Shaping a minibinder for UPF0234 protein N008_10655

A phenylalanine on a surface loop is the landmark of this site on UPF0234 protein N008_10655, from Cytophagales. The helices around it mix nonpolar side chains, glycines and acidic residues.

The target sequence: MASFDIVSKVDPQTLENAVNTAQKELQTRYDLRDTKGGIELNKKENTILLSSENSMRVKALEDILLGRVVKQGIDGTALDFSAEEQASGQLIKKTIKVRAGLDKEVGRKISKAIKDAKLKVDVQMQDDQMRVTAKKIDELQGVIALLRQRSADIGQPLQFVNMKS

The starting minibinder, 75 residues long: QRFSEEMREIIRELLRYGAYGFRRELERRLRRMLRRERDSEARRALRRLYRLSRRLKAGEITYSEFVREVRRLLQ

This is the structural model for those sequences.
């Protein structure tokens, strides 16, 4: 039996470097340096807090963050910008989640895509990753190709690791 | 299918890189594809993708809004 694991990881040092350069851009851009804008990485929660005086300025921080993340080689879909903005005192705040690990919903999307493609594999959710097992390594390669083609539907970057024959 | 492999490649690039993926070469490719596409459904999808990409580049929509709209196109 051959197998591999589907994981979704963002390198912590690369992420920190991206946030640091986003903070430097915020501190130096003429239009932003005198604002109350902030970009803060929470390593424990794997989140990035954006804060500023109003929604327009928070959206500018989203653009800065995405640009610096992408420049460091991180796939933009690793960042979840969908959370609602929240008022907190005199500021508007938005928590950006870094998509690390596979949750149940993403696991269901992956399982459905594999089943719909009728690939002869077994798929098992294991904590925050999935194991794919098959008799033939060609079936495993088929899963990898499928999931790369379906990346937009999956909605976060995937890595295929720990190939065992 | 409504989506050619070339269109899927462009979508993947834009989702990965956001506005930074919408460079002059990618825009030229989209315009070329629009000129050549004769299927009305495919042309509408291409035109929608082109307009969304320009708005993303111009900062008129956020990356999150762009992703949501592209997913609607793919349905």
């Amino acid at each position: 039996m051959a197998s591999f694991d589907i994981v979704s990881k963002v390198d912590p040092q690369t992420l920190e470097n991206a946030v640091n350069t986003a903070q430097k851009e915020l501190q130096t851009r003429y239009d932003l340096r005198d604002t109350k804008g902030g970009i803060e990485l929470n390593k424990k929660e794997n989140t990035i807090l954006l804060s500023s005086e109003n929604s327009m300025r928070v959206k500018a921080l989203e653009d800065i963050l995405l640009g610096r993340v992408v420049k460091q080689g991180i796939d933009g879909t690793a960042l979840d910008f969908s959370a609602e903005e929240q008022a907190s005192g005199q500021l508007i705040k938005k928590t950006i989640k870094v998509r690390a690990g596979l949750d149940k919903e993403v696991g269901r999307k992956i399982s459905k895509a594999i089943k719909d493609a009728k690939l002869k594999v077994d798929v098992q959710m294991q904590d925050d990753q999935m194991r794919v097992t098959a008799k033939k390594i060609d079936e495993l390669q088929g899963v990898i190709a499928l999931l790369r083609q379906r990346s937009a539907d999956i909605g976060q970057p995937l890595q295929f690791v720990n190939m065992k024959s | 299918q409504r989506f050619s492999e070339e269109m899927r490649e462009i979508i993947r690039e834009l989702l990965r890189y956001g506005a930074y993926g919408f460079r002059r070469e990618l825009e030229r490719r989209l315009r070329r594809m629009l000129r050549r596409e004769r299927d009305s459904e495919a042309r509408r999808a291409l035109r929608r993708l082109y307009r969304l990409s320009r708005r993303l580049k111009a900062g008129e929509i956020t990356y999150s809004e762009f992703v949501r709209e592209v997913r609607r196109l793919l349905q």

The binder faces the target with helix 1, helix 4 and the loops next to them. Each variant is made from, and compared with, the parent sequence, meaning the best design up to that point. All structures and binding effects here are computed, not measured, and may be mistaken.

Problem: What happens with Y63Q, in binder helix 4?

Solution: Y63Q is computed to be unfavorable. The tyrosine rests against target L66, G76 and F81 and hydrogen-bonds to the backbone of T77. With glutamine, the model cannot place the binder reliably, perhaps because a small amide covers this nonpolar patch poorly.

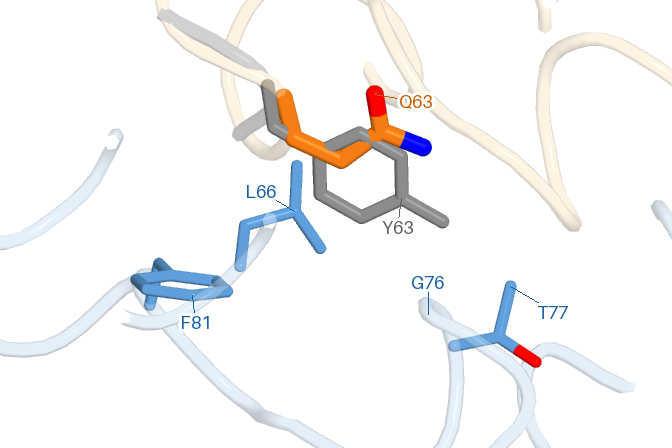
Y63Q, overlaid on the parent's pose, shows the old side chain in gray, the new in orange, and target L66, G76, T77 and F81 in blue. These views use one predicted model apiece and draw its polar contacts as dashes; the text goes by what most predictions agree on, which may be fewer bonds.

Problem: How does G18D, in the loop after binder helix 1, fare?

Solution: The G18D variant is less likely to bind, by the model. Glycine only grazes target L66, and with aspartate the binder's position is uncertain. A charge beside that leucine may be hard to accommodate.

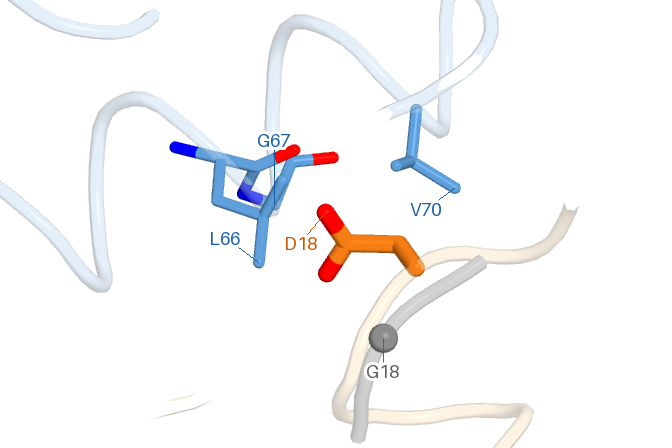
G18D is overlaid on the parent's pose near target L66, G67 and V70.

Problem: What does R16H do in binder helix 1?

Solution: The model rates R16H unfavorable. Arginine lies against target D75, while its backbone hydrogen-bonds to that of G76. The variant has no dependable pose. Histidine, shorter and mostly neutral, is plausibly a poorer partner for the aspartate.

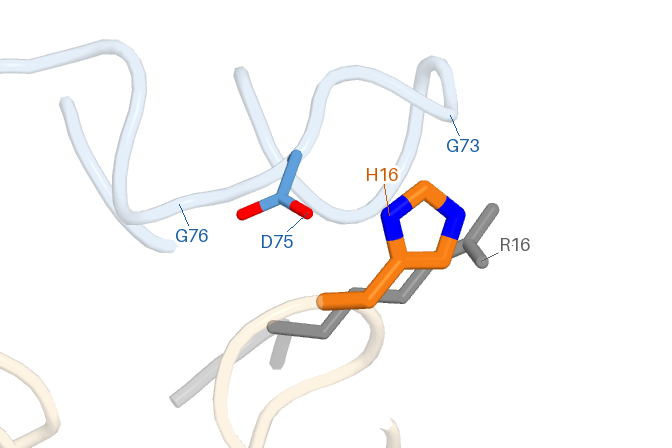
R16H appears with target G73, D75 and G76.

Problem: What about I11N, in the same helix?

Solution: I11N makes binding less likely in the model. Isoleucine only brushes target A152, yet asparagine leaves the complex poorly defined. So light a contact explains little, though asparagine's low helix propensity could matter.

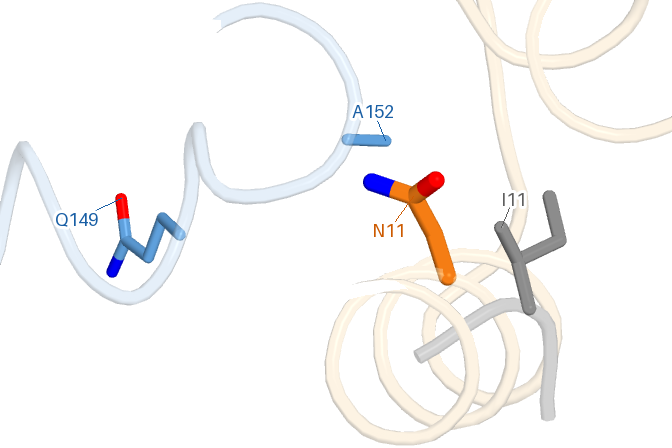
I11N is overlaid on the parent's pose beside target Q149 and A152.

Problem: What if Y63R puts a long, charged side chain in helix 4?

Solution: Y63R is predicted to be unfavorable. Tyrosine's fit against target L66, G76 and F81 gives way to an uncertain arrangement, suggesting that length cannot replace the ring.

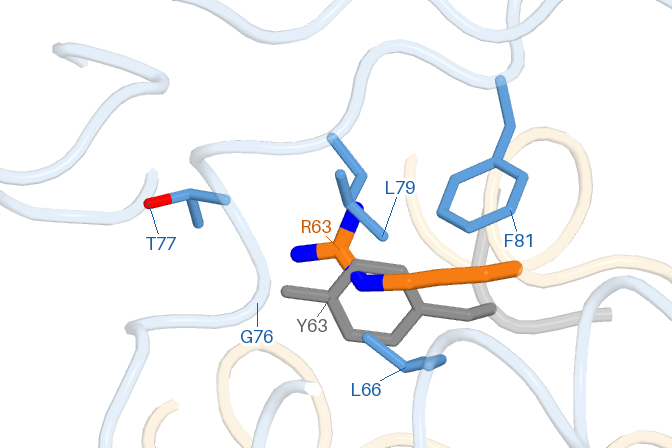
Y63R is shown among target L66, G76, T77, L79 and F81.

Problem: What follows from A19K, in the loop after helix 1?

Solution: With A19K the design is far more likely to bind, by the model. Alanine has no lasting target contact, whereas lysine forms a salt bridge with target D63. Its reach and positive charge probably supply a new anchor. This variant becomes the parent sequence.

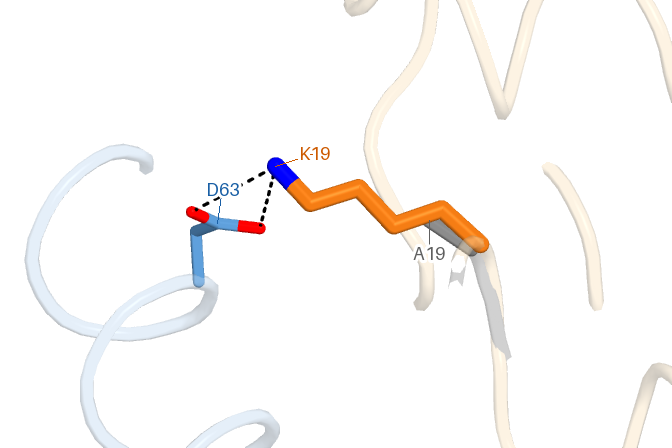
A19K is shown with target D63.

Problem: How does Y63R fare with binder K19 in place?

Solution: Here Y63R is computed to be strongly unfavorable. Tyrosine's packing and its bond to target T77 are again replaced by an unreliable pose. The lysine apparently cannot compensate.

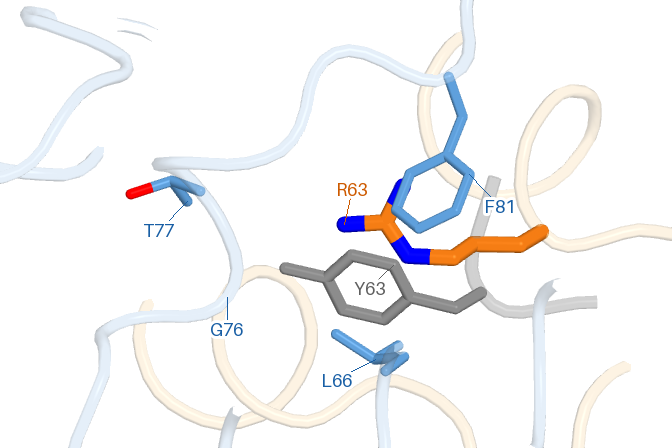
Y63R appears beside target L66, G76, T77 and F81.

Problem: What does S64V do, one step along helix 4?

Solution: S64V lowers the modelled likelihood of binding. Serine touches target F81 and hydrogen-bonds to its backbone, while valine keeps only the packing. Binder R8 also trades its salt bridge with target D153 for contact with Q149. Those losses may contribute, as may valine's beta-branched shape, which is awkward in helices.

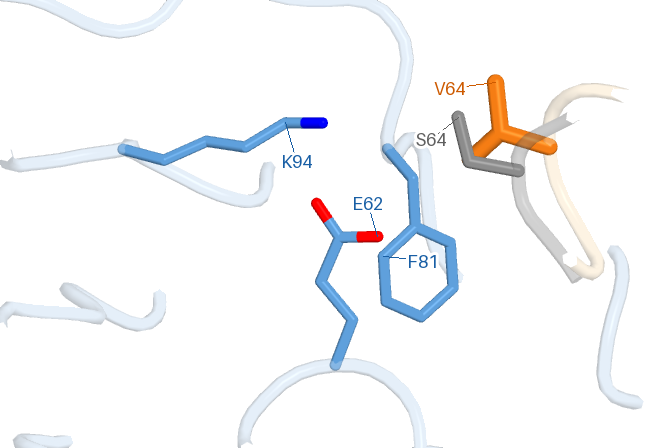
S64V is drawn with target E62, F81 and K94.

Problem: What comes of pairing R12A in helix 1 with M33L in helix 2?

Solution: Together, R12A and M33L are computed to be favorable, and both enter the parent sequence. Arginine leans on target S151, while alanine just skims S151 and A152. Neither residue at binder position 33 makes steady target contact. The contacts do not explain the gain, and neither substitution can take sole credit.

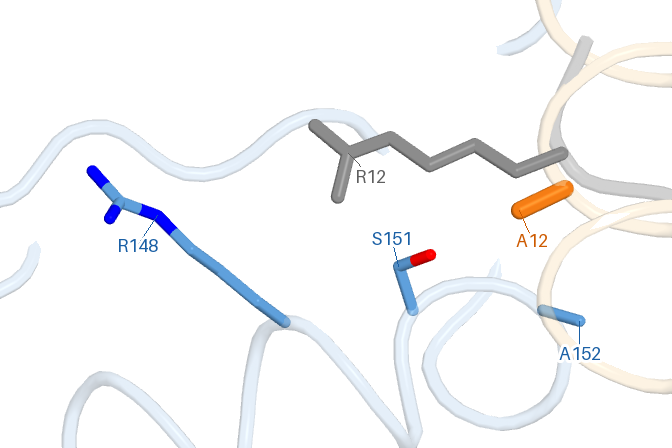
R12A is shown near target R148, S151 and A152.

Problem: What is the effect of S53A, in binder helix 3?

Solution: S53A leaves the predicted chance of binding about the same. Neither serine nor alanine engages the target consistently, and the parent sequence keeps S53.

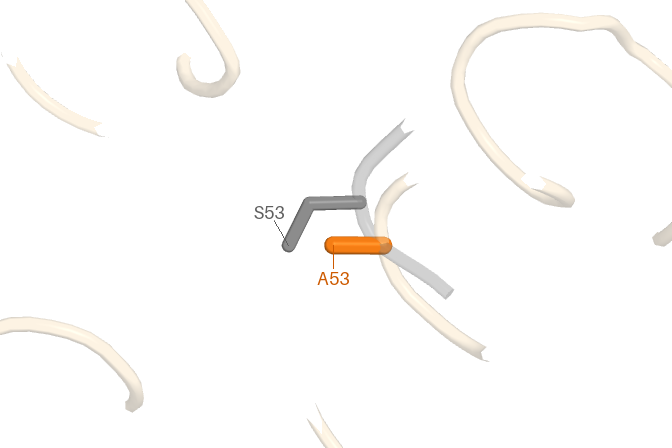
S53A is shown with no target residue near enough to draw.

Problem: How does Y17A, which removes a ring from helix 1, turn out?

Solution: The Y17A variant is more likely to bind, by the model, and becomes the parent sequence. Both tyrosine and alanine sit against target V70. The ring seems unnecessary there, and a compact, helix-friendly residue may fit more easily.

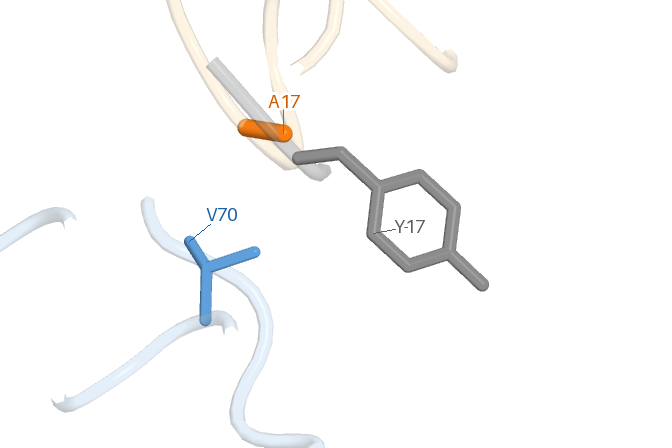
Y17A appears next to target V70.

Problem: What does Y20L do in the loop that follows?

Solution: Y20L is computed to be roughly neutral and is not kept. Tyrosine contacts target D63, L66 and G67, hydrogen-bonding to both the side chain and backbone of D63. Leucine instead lies against G67, V70 and K71, while binder A17 loses touch with V70. The new packing may offset the lost bonds.

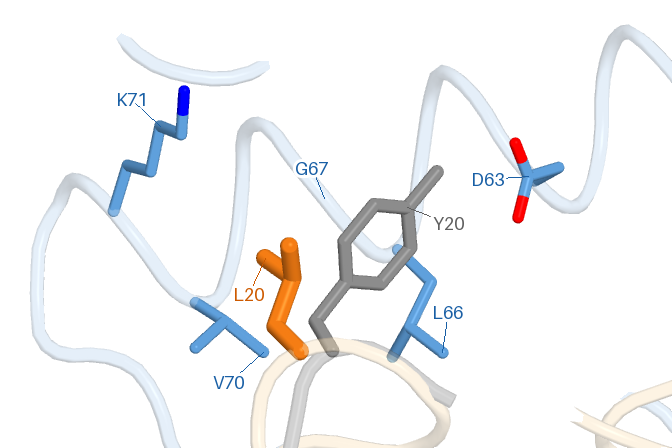
Y20L is drawn with target D63, L66, G67, V70 and K71.

Problem: And Y20I, with leucine's isomer?

Solution: Y20I comes out unfavorable in the model. Of tyrosine's partners, isoleucine retains only target G67, and binder Y63 loses its bond to target T77. Branching nearer the backbone may deny isoleucine the compensating contacts that leucine finds.

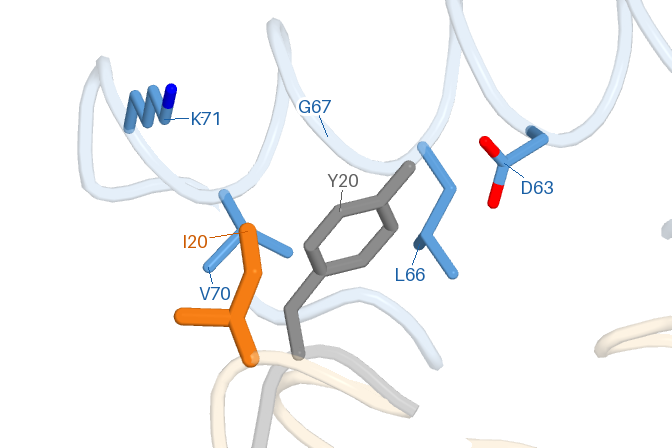
Y20I is shown beside target D63, L66, G67, V70 and K71.

Problem: What happens when A12R in helix 1 accompanies Y63R in helix 4?

Solution: With A12R and Y63R, the design is far less likely to bind, by the model. Binder R12 grazes target R148, Q149 and S151, a contact as light as alanine's. Binder R63 meets target F81 and bonds to the G76 backbone, but lacks tyrosine's contacts with L66 and T77. Binder R8 also parts from target D153 and R150, and binder S64 from F81. The earlier Y63R results point to that substitution, though this pair does not separate the two.

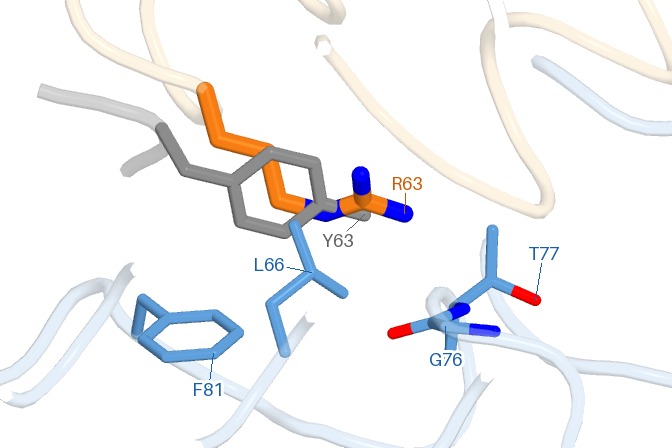
Y63R is drawn among target L66, G76, T77 and F81.

Problem: How does E5Y, early in helix 1, fare?

Solution: The model finds E5Y about neutral, so E5 stays. Glutamate hardly reaches target Q149, whereas tyrosine rests on it and forms a hydrogen bond. Added contact does not always improve a prediction.

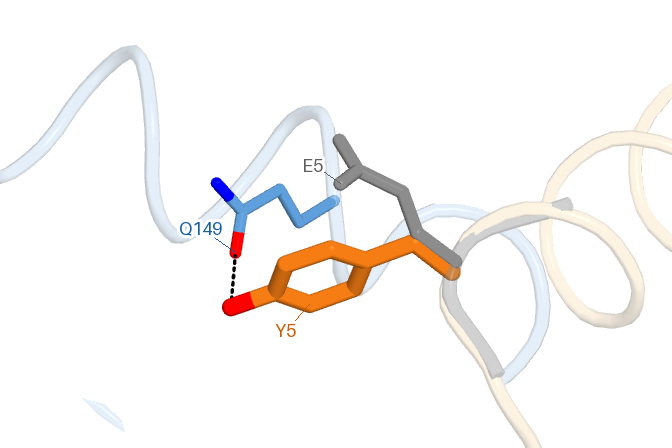
E5Y appears with target Q149.

Problem: What do R8K and L15R do together in helix 1?

Solution: R8K with L15R is computed to be highly unfavorable. Binder R8 forms a salt bridge with target D153, close to the like-charged R150, while lysine only brushes Q149 and A152. At binder position 15, packing against target A152 becomes a hydrogen bond to its backbone. Binder L74 also loses A152, and binder Y63 loses target G76 and T77. A charge in this nonpolar cluster may shift the whole interface, but neither substitution is tested alone.

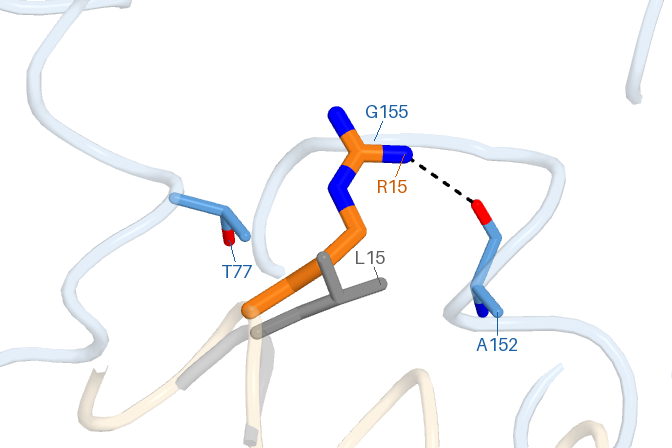
L15R is shown near target T77, A152 and G155.

Problem: What if S64F adds a ring to helix 4?

Solution: The S64F variant is about as likely to bind as the parent sequence, by the model, and is not adopted. Serine at this stage simply lies against target F81. Phenylalanine reaches S82 as well, so bulk alone probably does not explain the valine result.

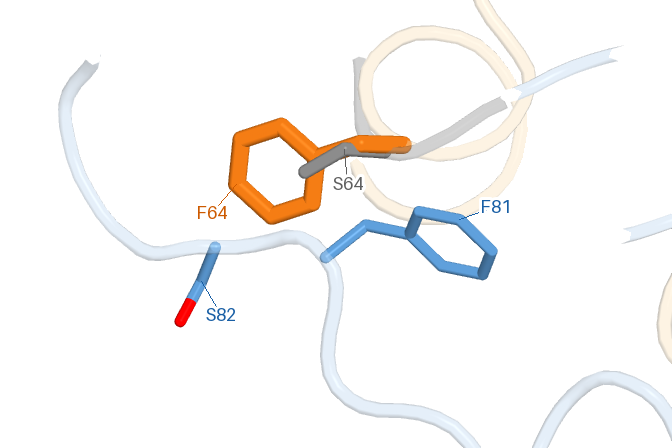
S64F is drawn with target F81 and S82.

Problem: What does A17L do in helix 1?

Solution: A17L makes little predicted difference, and A17 stays. Leucine meets target V70 just as alanine does, which suggests that either aliphatic side chain suits this spot better than tyrosine.

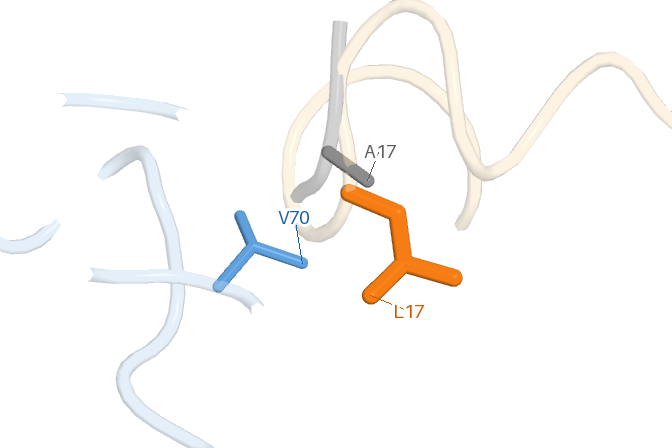
A17L appears beside target V70.

Problem: What follows when R8Q removes a charge from helix 1?

Solution: R8Q is computed to be about neutral and is not carried forward. Glutamine lightly touches target Q149, A152 and D153, and binder E5 settles against Q149. Losing arginine's salt bridge with D153 may be balanced by relief from repulsion with target R150.

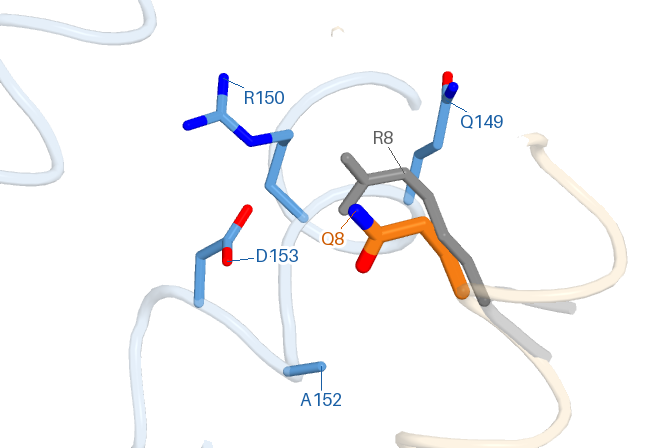
R8Q is shown with target Q149, R150, A152 and D153.

The best design overall carries R12A, Y17A, A19K and M33L. By the model, it is far more likely to bind than the start, and its interface is predicted with confidence.

Its sequence: QRFSEEMREIIAELLRAGKYGFRRELERRLRRLLRRERDSEARRALRRLYRLSRRLKAGEITYSEFVREVRRLLQ

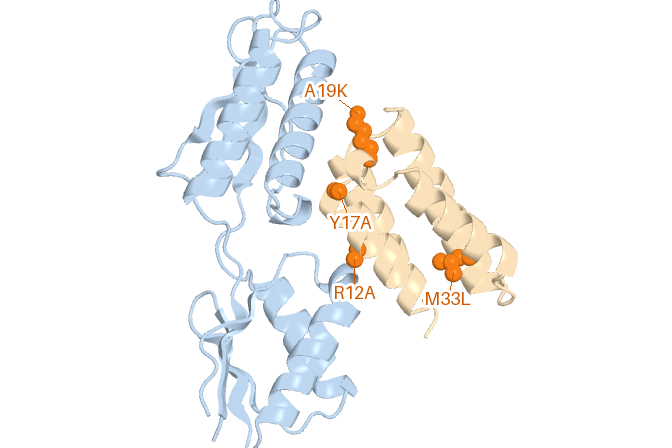
The final complex shows the target in pale blue and the binder in pale orange, with side chains changed from the start as orange spheres.

For this target, the predictions favor a tyrosine at binder position 63, covering target L66, G76 and F81 and bonding to the T77 backbone, together with a lysine at position 19 to pair with target D63. They also favor keeping binder R16 against target D75, glycine at 18, and the nonpolar I11, L15 and L74 around target A152. Binder position 17 does best with alanine or leucine against target V70, position 20 with tyrosine or leucine over target G67, and position 64 with serine or phenylalanine beside target F81. The salt bridge from binder R8 appears dispensable.

The substitutions to avoid, according to the model, are glutamine or arginine at 63, asparagine at 11, histidine at 16, aspartate at 18, and the beta-branched isoleucine at 20 and valine at 64. Arginine at 15 is also suspect, although it appears only alongside R8K.